# Designing a nanobody against a Gimesia carboxypeptidase regulatory-like domain-containing protein

Target sequence: MIRSGLFIGLLSLVLSGCGTQLGDEPSRRVVQGTVIYEEAPITDGLIRFTPLGEQGGPASSAYIKNGTFIIDHKGGVPLGKHRVQVEAYRPVDKKVEDSPMDDGPSTEQYLPDEWNSASTLEIQIEAGQEPHKHEFNLKK

Starting nanobody, numbered sequentially along the chain: QVQLQESGGGLVQPGGSLRLSCAASGTSLSYHPMGWYRQAPGKERELVASIHRGIVLDYAESVEGRFTISRDNVKNTLYLQMNSLKPEDTAMYYCRDLYTDSWGQGTQVTVSS

Structure prediction before any mutation:
């Protein structure tokens, strides 16, 4: 009785080891939301999600227009934890027109480094059918 | 006023290449989000590729790996390099300034044997 059941059971576990054939490409989820800096929507900006961890994967970026963004291309952002970087731009007056090109108002990036080059902002993207919605409320 | 002028379209055989150009005036492409769109006969206009401040934001899935969006800040010109062209890429291609919501007049690309 003991001798027959144990050996057959071990053989069944070998078949379950084939699960790694799936998921060579990361699963993704649509991400959308708002970006506020100092109580005002970011009218013109960029948001970038960079995968954290050893799996890696491509970064995902979107234009922020009037405080909103969406990433739905190719099914959205890869699942997992991401570092989030935000840049925001506003018009400035020109001082000198010595540039080879002067085709409109110049802009400047105005967010502190802690939201872009030095950002530690993170988000976890989980599986789901509905868009992942997030409100980024950034402070000085 | 922003003015956008596309060029570089034409007739090409399948597997061929074209480079589209969009010359801009009244705006600086260095600072504005820009995109290429296309409209095939009987279809709605669709995004092909977009770029903002040197960062590619988007490619349509059907063109990824074959098309490359880029720009030349000195010439204030947006480009779309189109390789491995297929008959399904046949469309009118438009340049768009996404900040001002301005469009060019378009350039025709026809891929036919």
């Amino acid at each position: 009785m003991i001798r027959s059941g144990l050996f057959i059971g071990l053989l069944s576990l070998v078949l379950s080891g084939c699960g790694t054939q799936l998921g060579d490409e990361p699963s993704r989820r649509v991400v959308q939301g708002t970006v506020i800096y100092e109580e005002a929507p970011i009218t013109d900006g960029l948001i970038r999600f960079t995968p954290l961890g050893e799996q890696g994967g491509p970064a995902s970026s979107a234009y922020i227009k009037n405080g909103t963004f969406i990433i739905d291309h190719k099914g959205g952002v890869p699942l997992g934890k991401h570092r989030v970087q935000v840049e925001a731009y506003r018009p400035v007056d020109k001082k000198v027109e010595d540039s080879p090109m002067d085709d409109g108002p110049s802009t400047e990036q105005y967010l502190p480094d802690e939201w872009n080059s030095a950002s530690t902002l993170e988000i976890q993207i989980e599986a789901g059918q509905e868009p992942h919605k997030h409100e980024f409320n950034l402070k000085k | 006023q922003v003015q956008l002028q596309e060029s570089g379209g034409g007739l090409v055989q399948p597997g061929g290449s074209l480079r589209l150009s969009c010359a801009a005036s009244g705006t600086s492409l260095s600072y504005h989000p820009m995109g290429w769109y296309r409209q095939a006969p009987g279809k709605e206009r669709e995004l092909v590729a977009s770029i903002h401040r040197g960062i590619v934001l988007d490619y349509a899935e059907s063109v990824e790996g074959r098309f490359t969006i880029s720009r030349d800040n000195v010439k204030n010109t947006l480009y779309l390099q189109m390789n491995s062209l297929k008959p399904e890429d046949t469309a009118m291609y438009y340049c768009r300034d996404l900040y001002t919501d301005s469009w060019g007049q378009g350039t025709q690309v026809t891929v036919s044997s």

Every structure and binding outcome here is computed, and none has been measured.

## Trial 1

The nanobody's S28, in CDR1, only grazes the target's D103. What does the swap S28T do?

Prediction: It is tolerated, and the starting design remains the parent sequence. T28 brushes the target's D102 instead, and the binder's D58 loses a hydrogen bond to the target's H73 at no evident cost.

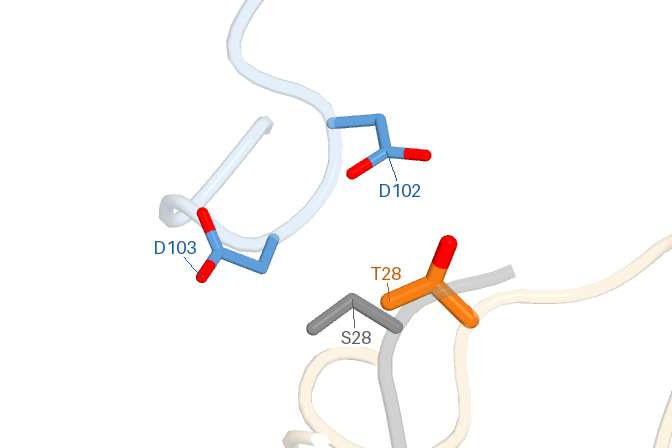
S28T beside target D102 and D103, with the old side chain gray, the new one orange and target residues blue. In every panel, a dashed line is a polar contact in that particular model; the text follows the consensus of the predictions, so the two can differ.

## Trial 2

In the binder, T27 (CDR1) has no stable contact, R53 (CDR2) rests on target Y89 and hydrogen-bonds to target T107, and L98 (CDR3) skims target K65. How does T27I/R53A/L98H fare?

Prediction: It comes out behind and is dropped. The model cannot place this variant reliably. Alanine cannot reproduce arginine's contacts, a plausible cause, though the other swaps may contribute.

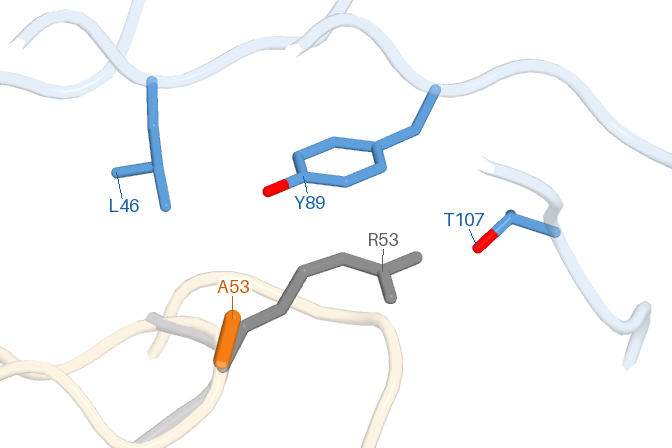
R53A, overlaid on the parent's pose, with target L46, Y89 and T107.

## Trial 3

The binder's P33 (CDR1) lies against target Y63, while its L57 (CDR2) meets target L46, A62 and Y63. What follows from P33S/L57F?

Prediction: The modelled interaction gets weaker, so the parent sequence stays. No convincing bound arrangement emerges. Both swaps alter side chains around the target's Y63, and either could disturb the fit.

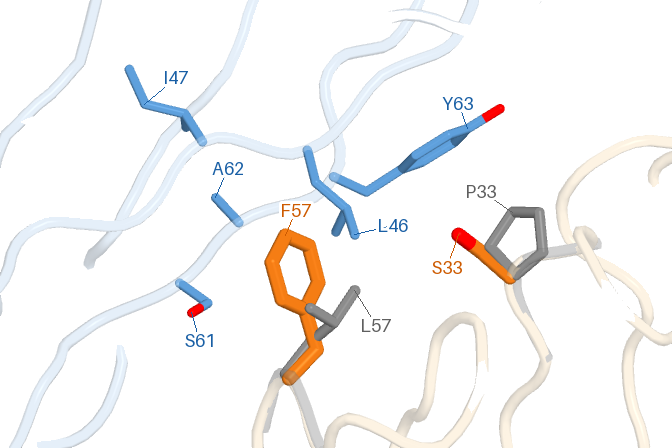
L57F and P33S, overlaid on the parent's pose, with target L46, I47, S61, A62 and Y63.

## Trial 4

S28I puts a hydrophobic side chain where the binder's serine lightly touches target D103. Does that matter?

Prediction: Modelled binding is essentially unchanged, and the swap is not kept. I28 has no lasting contact, while the binder's R53 gains one with target L46. With threonine and isoleucine both tolerated, position 28 seems peripheral.

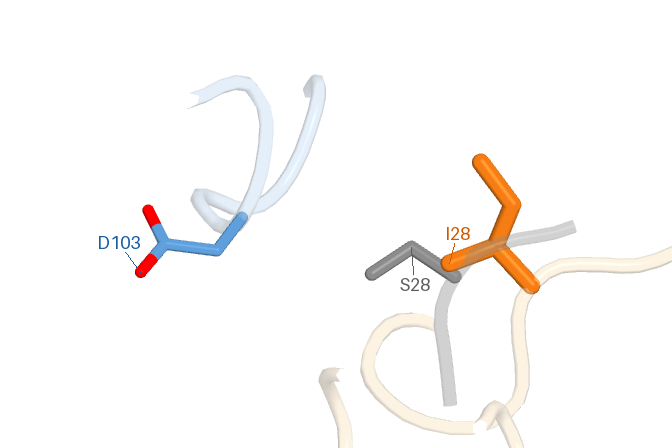
S28I with target D103.

## Trial 5

P33Y replaces the binder's compact proline, which sits against target Y63, with an aromatic residue. What is the effect?

Prediction: The swap is predicted to impair binding and is discarded. The variant has no dependable placement. Tyrosine may be too large here, or CDR1 may need proline's rigidity.

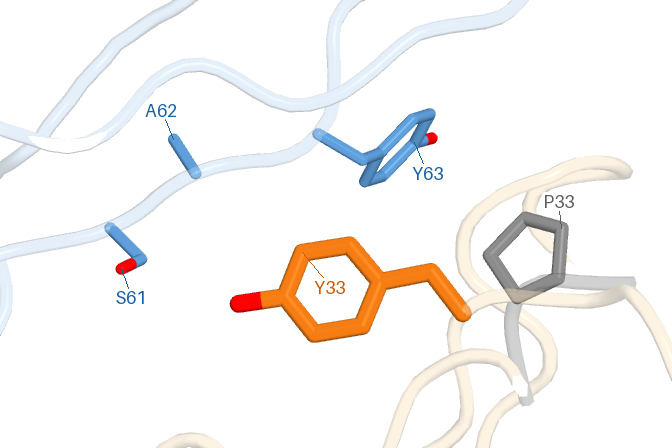
P33Y with target S61, A62 and Y63.

## Trial 6

The binder's L57 contacts target L46, A62 and Y63. What happens with L57Q, similar in size but polar?

Prediction: It comes out behind, and leucine stays. The docking becomes uncertain, possibly because an amide gives up favorable contacts with water to lie on this largely nonpolar patch.

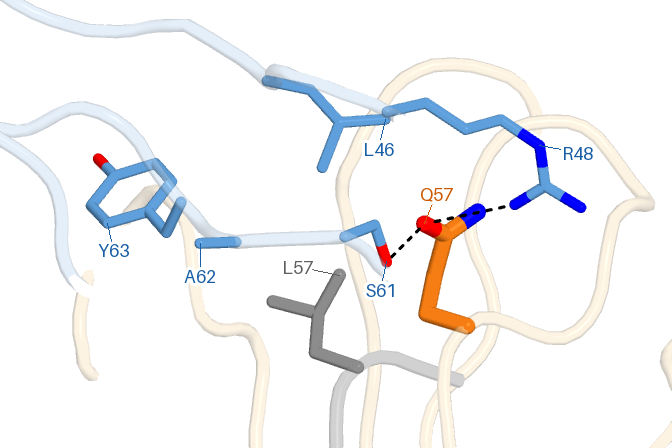
L57Q with target L46, R48, S61, A62 and Y63.

## Trial 7

In the binder, Y31 (CDR1) leans on target S106, D58 (CDR2) touches and hydrogen-bonds to target H73, and Y99 (CDR3) grazes target Y63. What does Y31L/D58V/Y99R do?

Prediction: The combination is predicted to improve binding and becomes the parent sequence. R99 forms a salt bridge with target D44 and a hydrogen bond to target Y63. V58 still rests on target H73, and L31 only brushes target P105 and T107. The binder's E61 now sits near the target's E25, also negative. The new salt bridge may outweigh that repulsion, but no swap is tested alone.

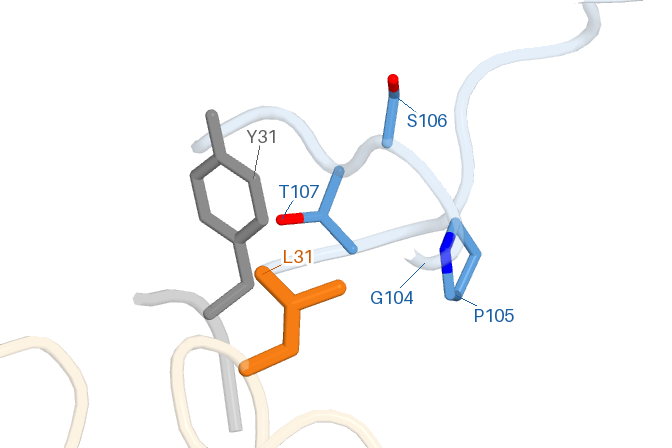
Y31L with target G104, P105, S106 and T107.

## Trial 8

In this parent sequence, H52 (CDR2) lies against target L46 and Y63. In CDR3, L98 makes a backbone hydrogen bond to target K65, and D101 forms a salt bridge with the same lysine. How does H52N/L98I/D101F compare?

Prediction: The modelled interaction gets much weaker, and the swaps are dropped. No reliable complex appears. Phenylalanine cannot pair with lysine's charge as aspartate does, and asparagine offers less packing surface than histidine, so several losses may add up.

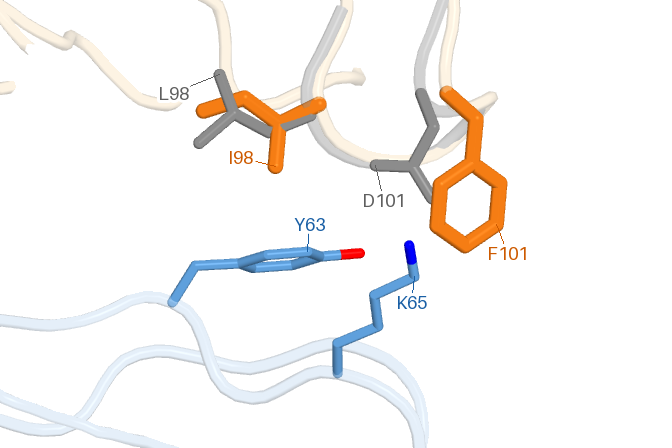
D101F and L98I, overlaid on the parent's pose, with target Y63 and K65.

## Trial 9

The binder's L31 skims target P105 and T107, its L57 touches target L46, and its D101 pairs with target K65. What comes of L31K/L57F/D101P?

Prediction: The set is predicted to be severely damaging and is not kept. Its position on the target is unresolved. Proline removes the charge at 101 and may distort CDR3, although the other swaps could share the blame.

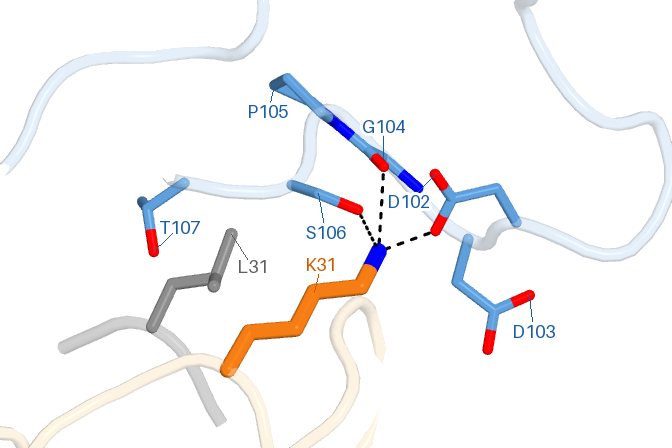
L31K with target D102, D103, G104, P105, S106 and T107.

## Trial 10

The binder's S30 (CDR1) has no persistent contact, and its Y59 (CDR2) just reaches target K74. Does S30G/Y59L change anything?

Prediction: The pair comes out ahead and becomes the parent sequence. G30 still has no stable partner, and L59 still only grazes the target's K74, so the contacts do not explain the gain.

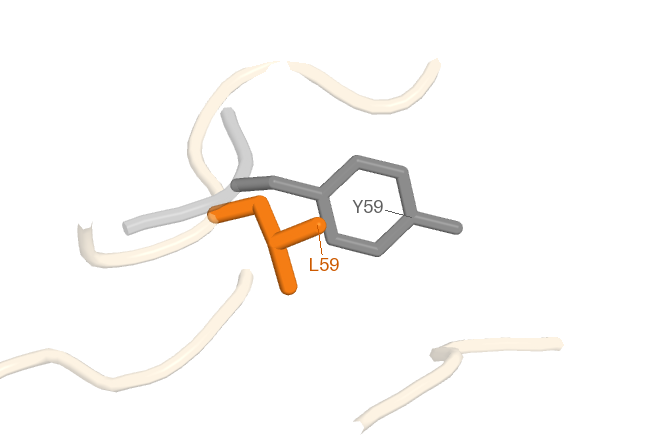
Y59L, with no target residue near enough to be drawn.

## Trial 11

The binder's P33 rests on target Y63, its L57 now meets target L46, S61 and Y63, and its L98 keeps the backbone hydrogen bond to target K65. What about P33R/L57F/L98M?

Prediction: These swaps are predicted to diminish binding sharply, and the parent sequence stands. The model finds no trustworthy fit. Larger side chains at both 33 and 57 may crowd the target's Y63.

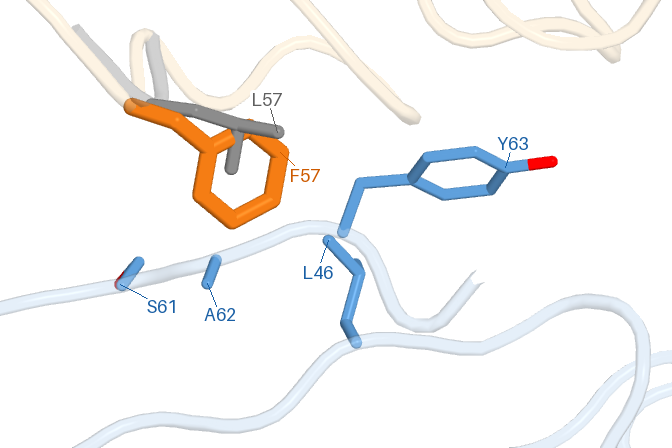
L57F, overlaid on the parent's pose, with target L46, S61, A62 and Y63.

## Trial 12

The binder's V58 sits against target H73. What does one more carbon, through V58I, do?

Prediction: The variant comes out far behind, so valine stays. I58 still touches the target's H73, and the contacts leave the loss unexplained. Space may be limited, since the smaller aspartate and valine are both accommodated.

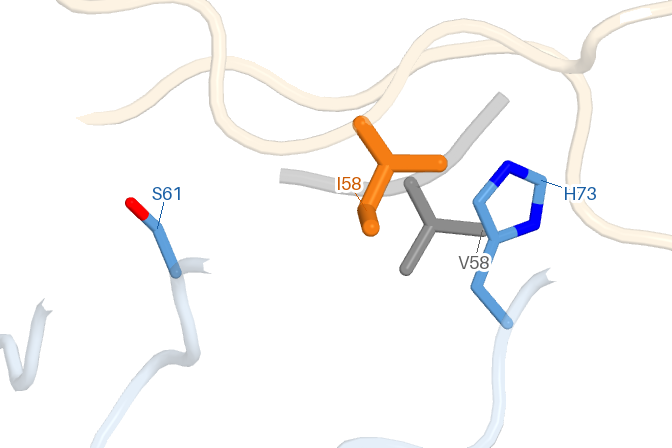
V58I with target S61 and H73.

## Trial 13

The binder's R53 engages target Y89 and T107, and its L57 covers target L46, S61 and Y63. How does R53Y/L57Y fare?

Prediction: The modelled interaction gets far weaker, and neither swap is kept. There is no clear docking arrangement. Tyrosine could fit poorly at either site, and this trial cannot separate the two.

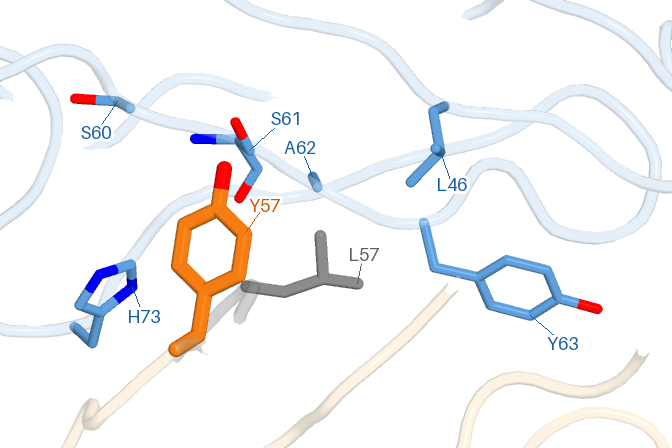
L57Y, overlaid on the parent's pose, with target L46, S60, S61, A62, Y63 and H73.

## Trial 14

The binder's R53 lies against target Y89 while hydrogen-bonding to target T107. What does R53Y do alone?

Prediction: It is predicted to impair binding greatly, so arginine stays. Even with the binder's L57 intact, the complex cannot be modelled with confidence. A rigid ring probably cannot match the way arginine combines reach, packing and hydrogen bonding.

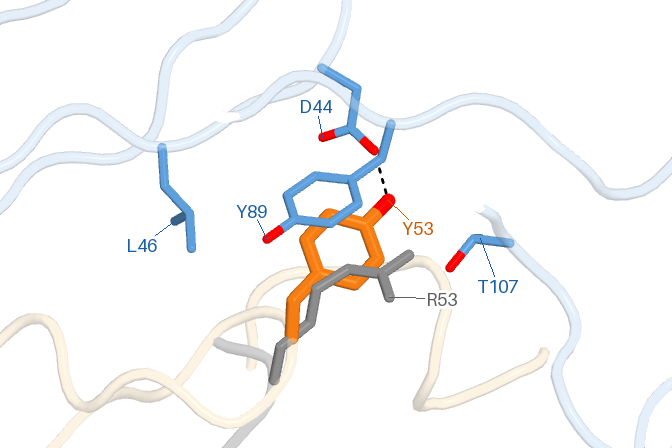
R53Y with target D44, L46, Y89 and T107.

## Trial 15

The binder's H52 touches target L46 and Y63. What happens when H52F trades its polar ring for a nonpolar one?

Prediction: The swap is predicted to boost binding greatly and is carried forward. F52 keeps both contacts and also reaches target Y89. Its slightly larger, hydrophobic ring likely suits this leucine and tyrosine surface better.

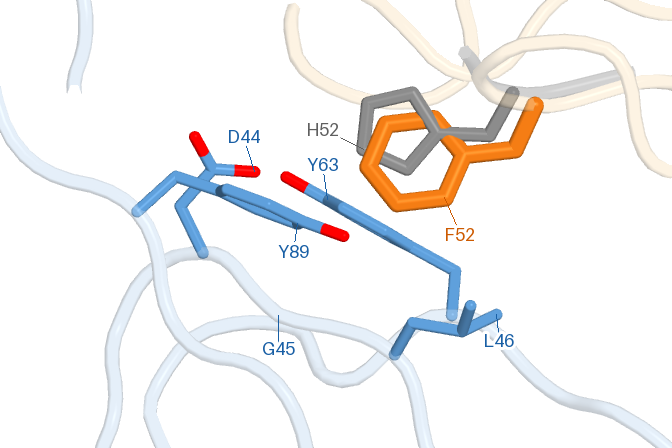
H52F with target D44, G45, L46, Y63 and Y89.

## What the predictions favor

The best design carries S30G/Y31L/H52F/D58V/Y59L/Y99R. It comes out far ahead of the start in the prediction, with a confidently modelled interface.

Final sequence: QVQLQESGGGLVQPGGSLRLSCAASGTSLGLHPMGWYRQAPGKERELVASIFRGIVLVLAESVEGRFTISRDNVKNTLYLQMNSLKPEDTAMYYCRDLRTDSWGQGTQVTVSS

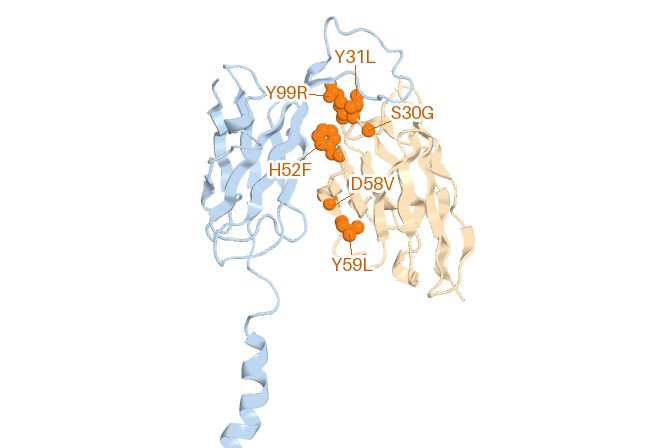
The final complex, with the target pale blue, the binder pale orange and side chains that differ from the start as orange spheres.

The predictions favor a binder that covers the target's L46, Y63 and Y89 with closely fitting side chains. Single swaps support phenylalanine at binder position 52, compact proline at 33, nonpolar leucine at 57, and arginine at 53, which also hydrogen-bonds to target T107. Beside the target's H73, binder position 58 favors valine over isoleucine.

Around this core, the model pairs opposite charges: binder R99 with target D44, binder D101 with target K65, and the binder's framework E64 with target K74. The binder's L98 adds a backbone hydrogen bond to target K65. None of these is tested in isolation, nor are the binder's G30, L31 and L59, so their individual worth is uncertain.

The predictions argue against tyrosine at binder positions 33 or 53, glutamine at 57 and isoleucine at 58. Aromatic residues at 57 and loss of the negative charge at 101 also accompany weaker modelled binding, though they appear only alongside other swaps.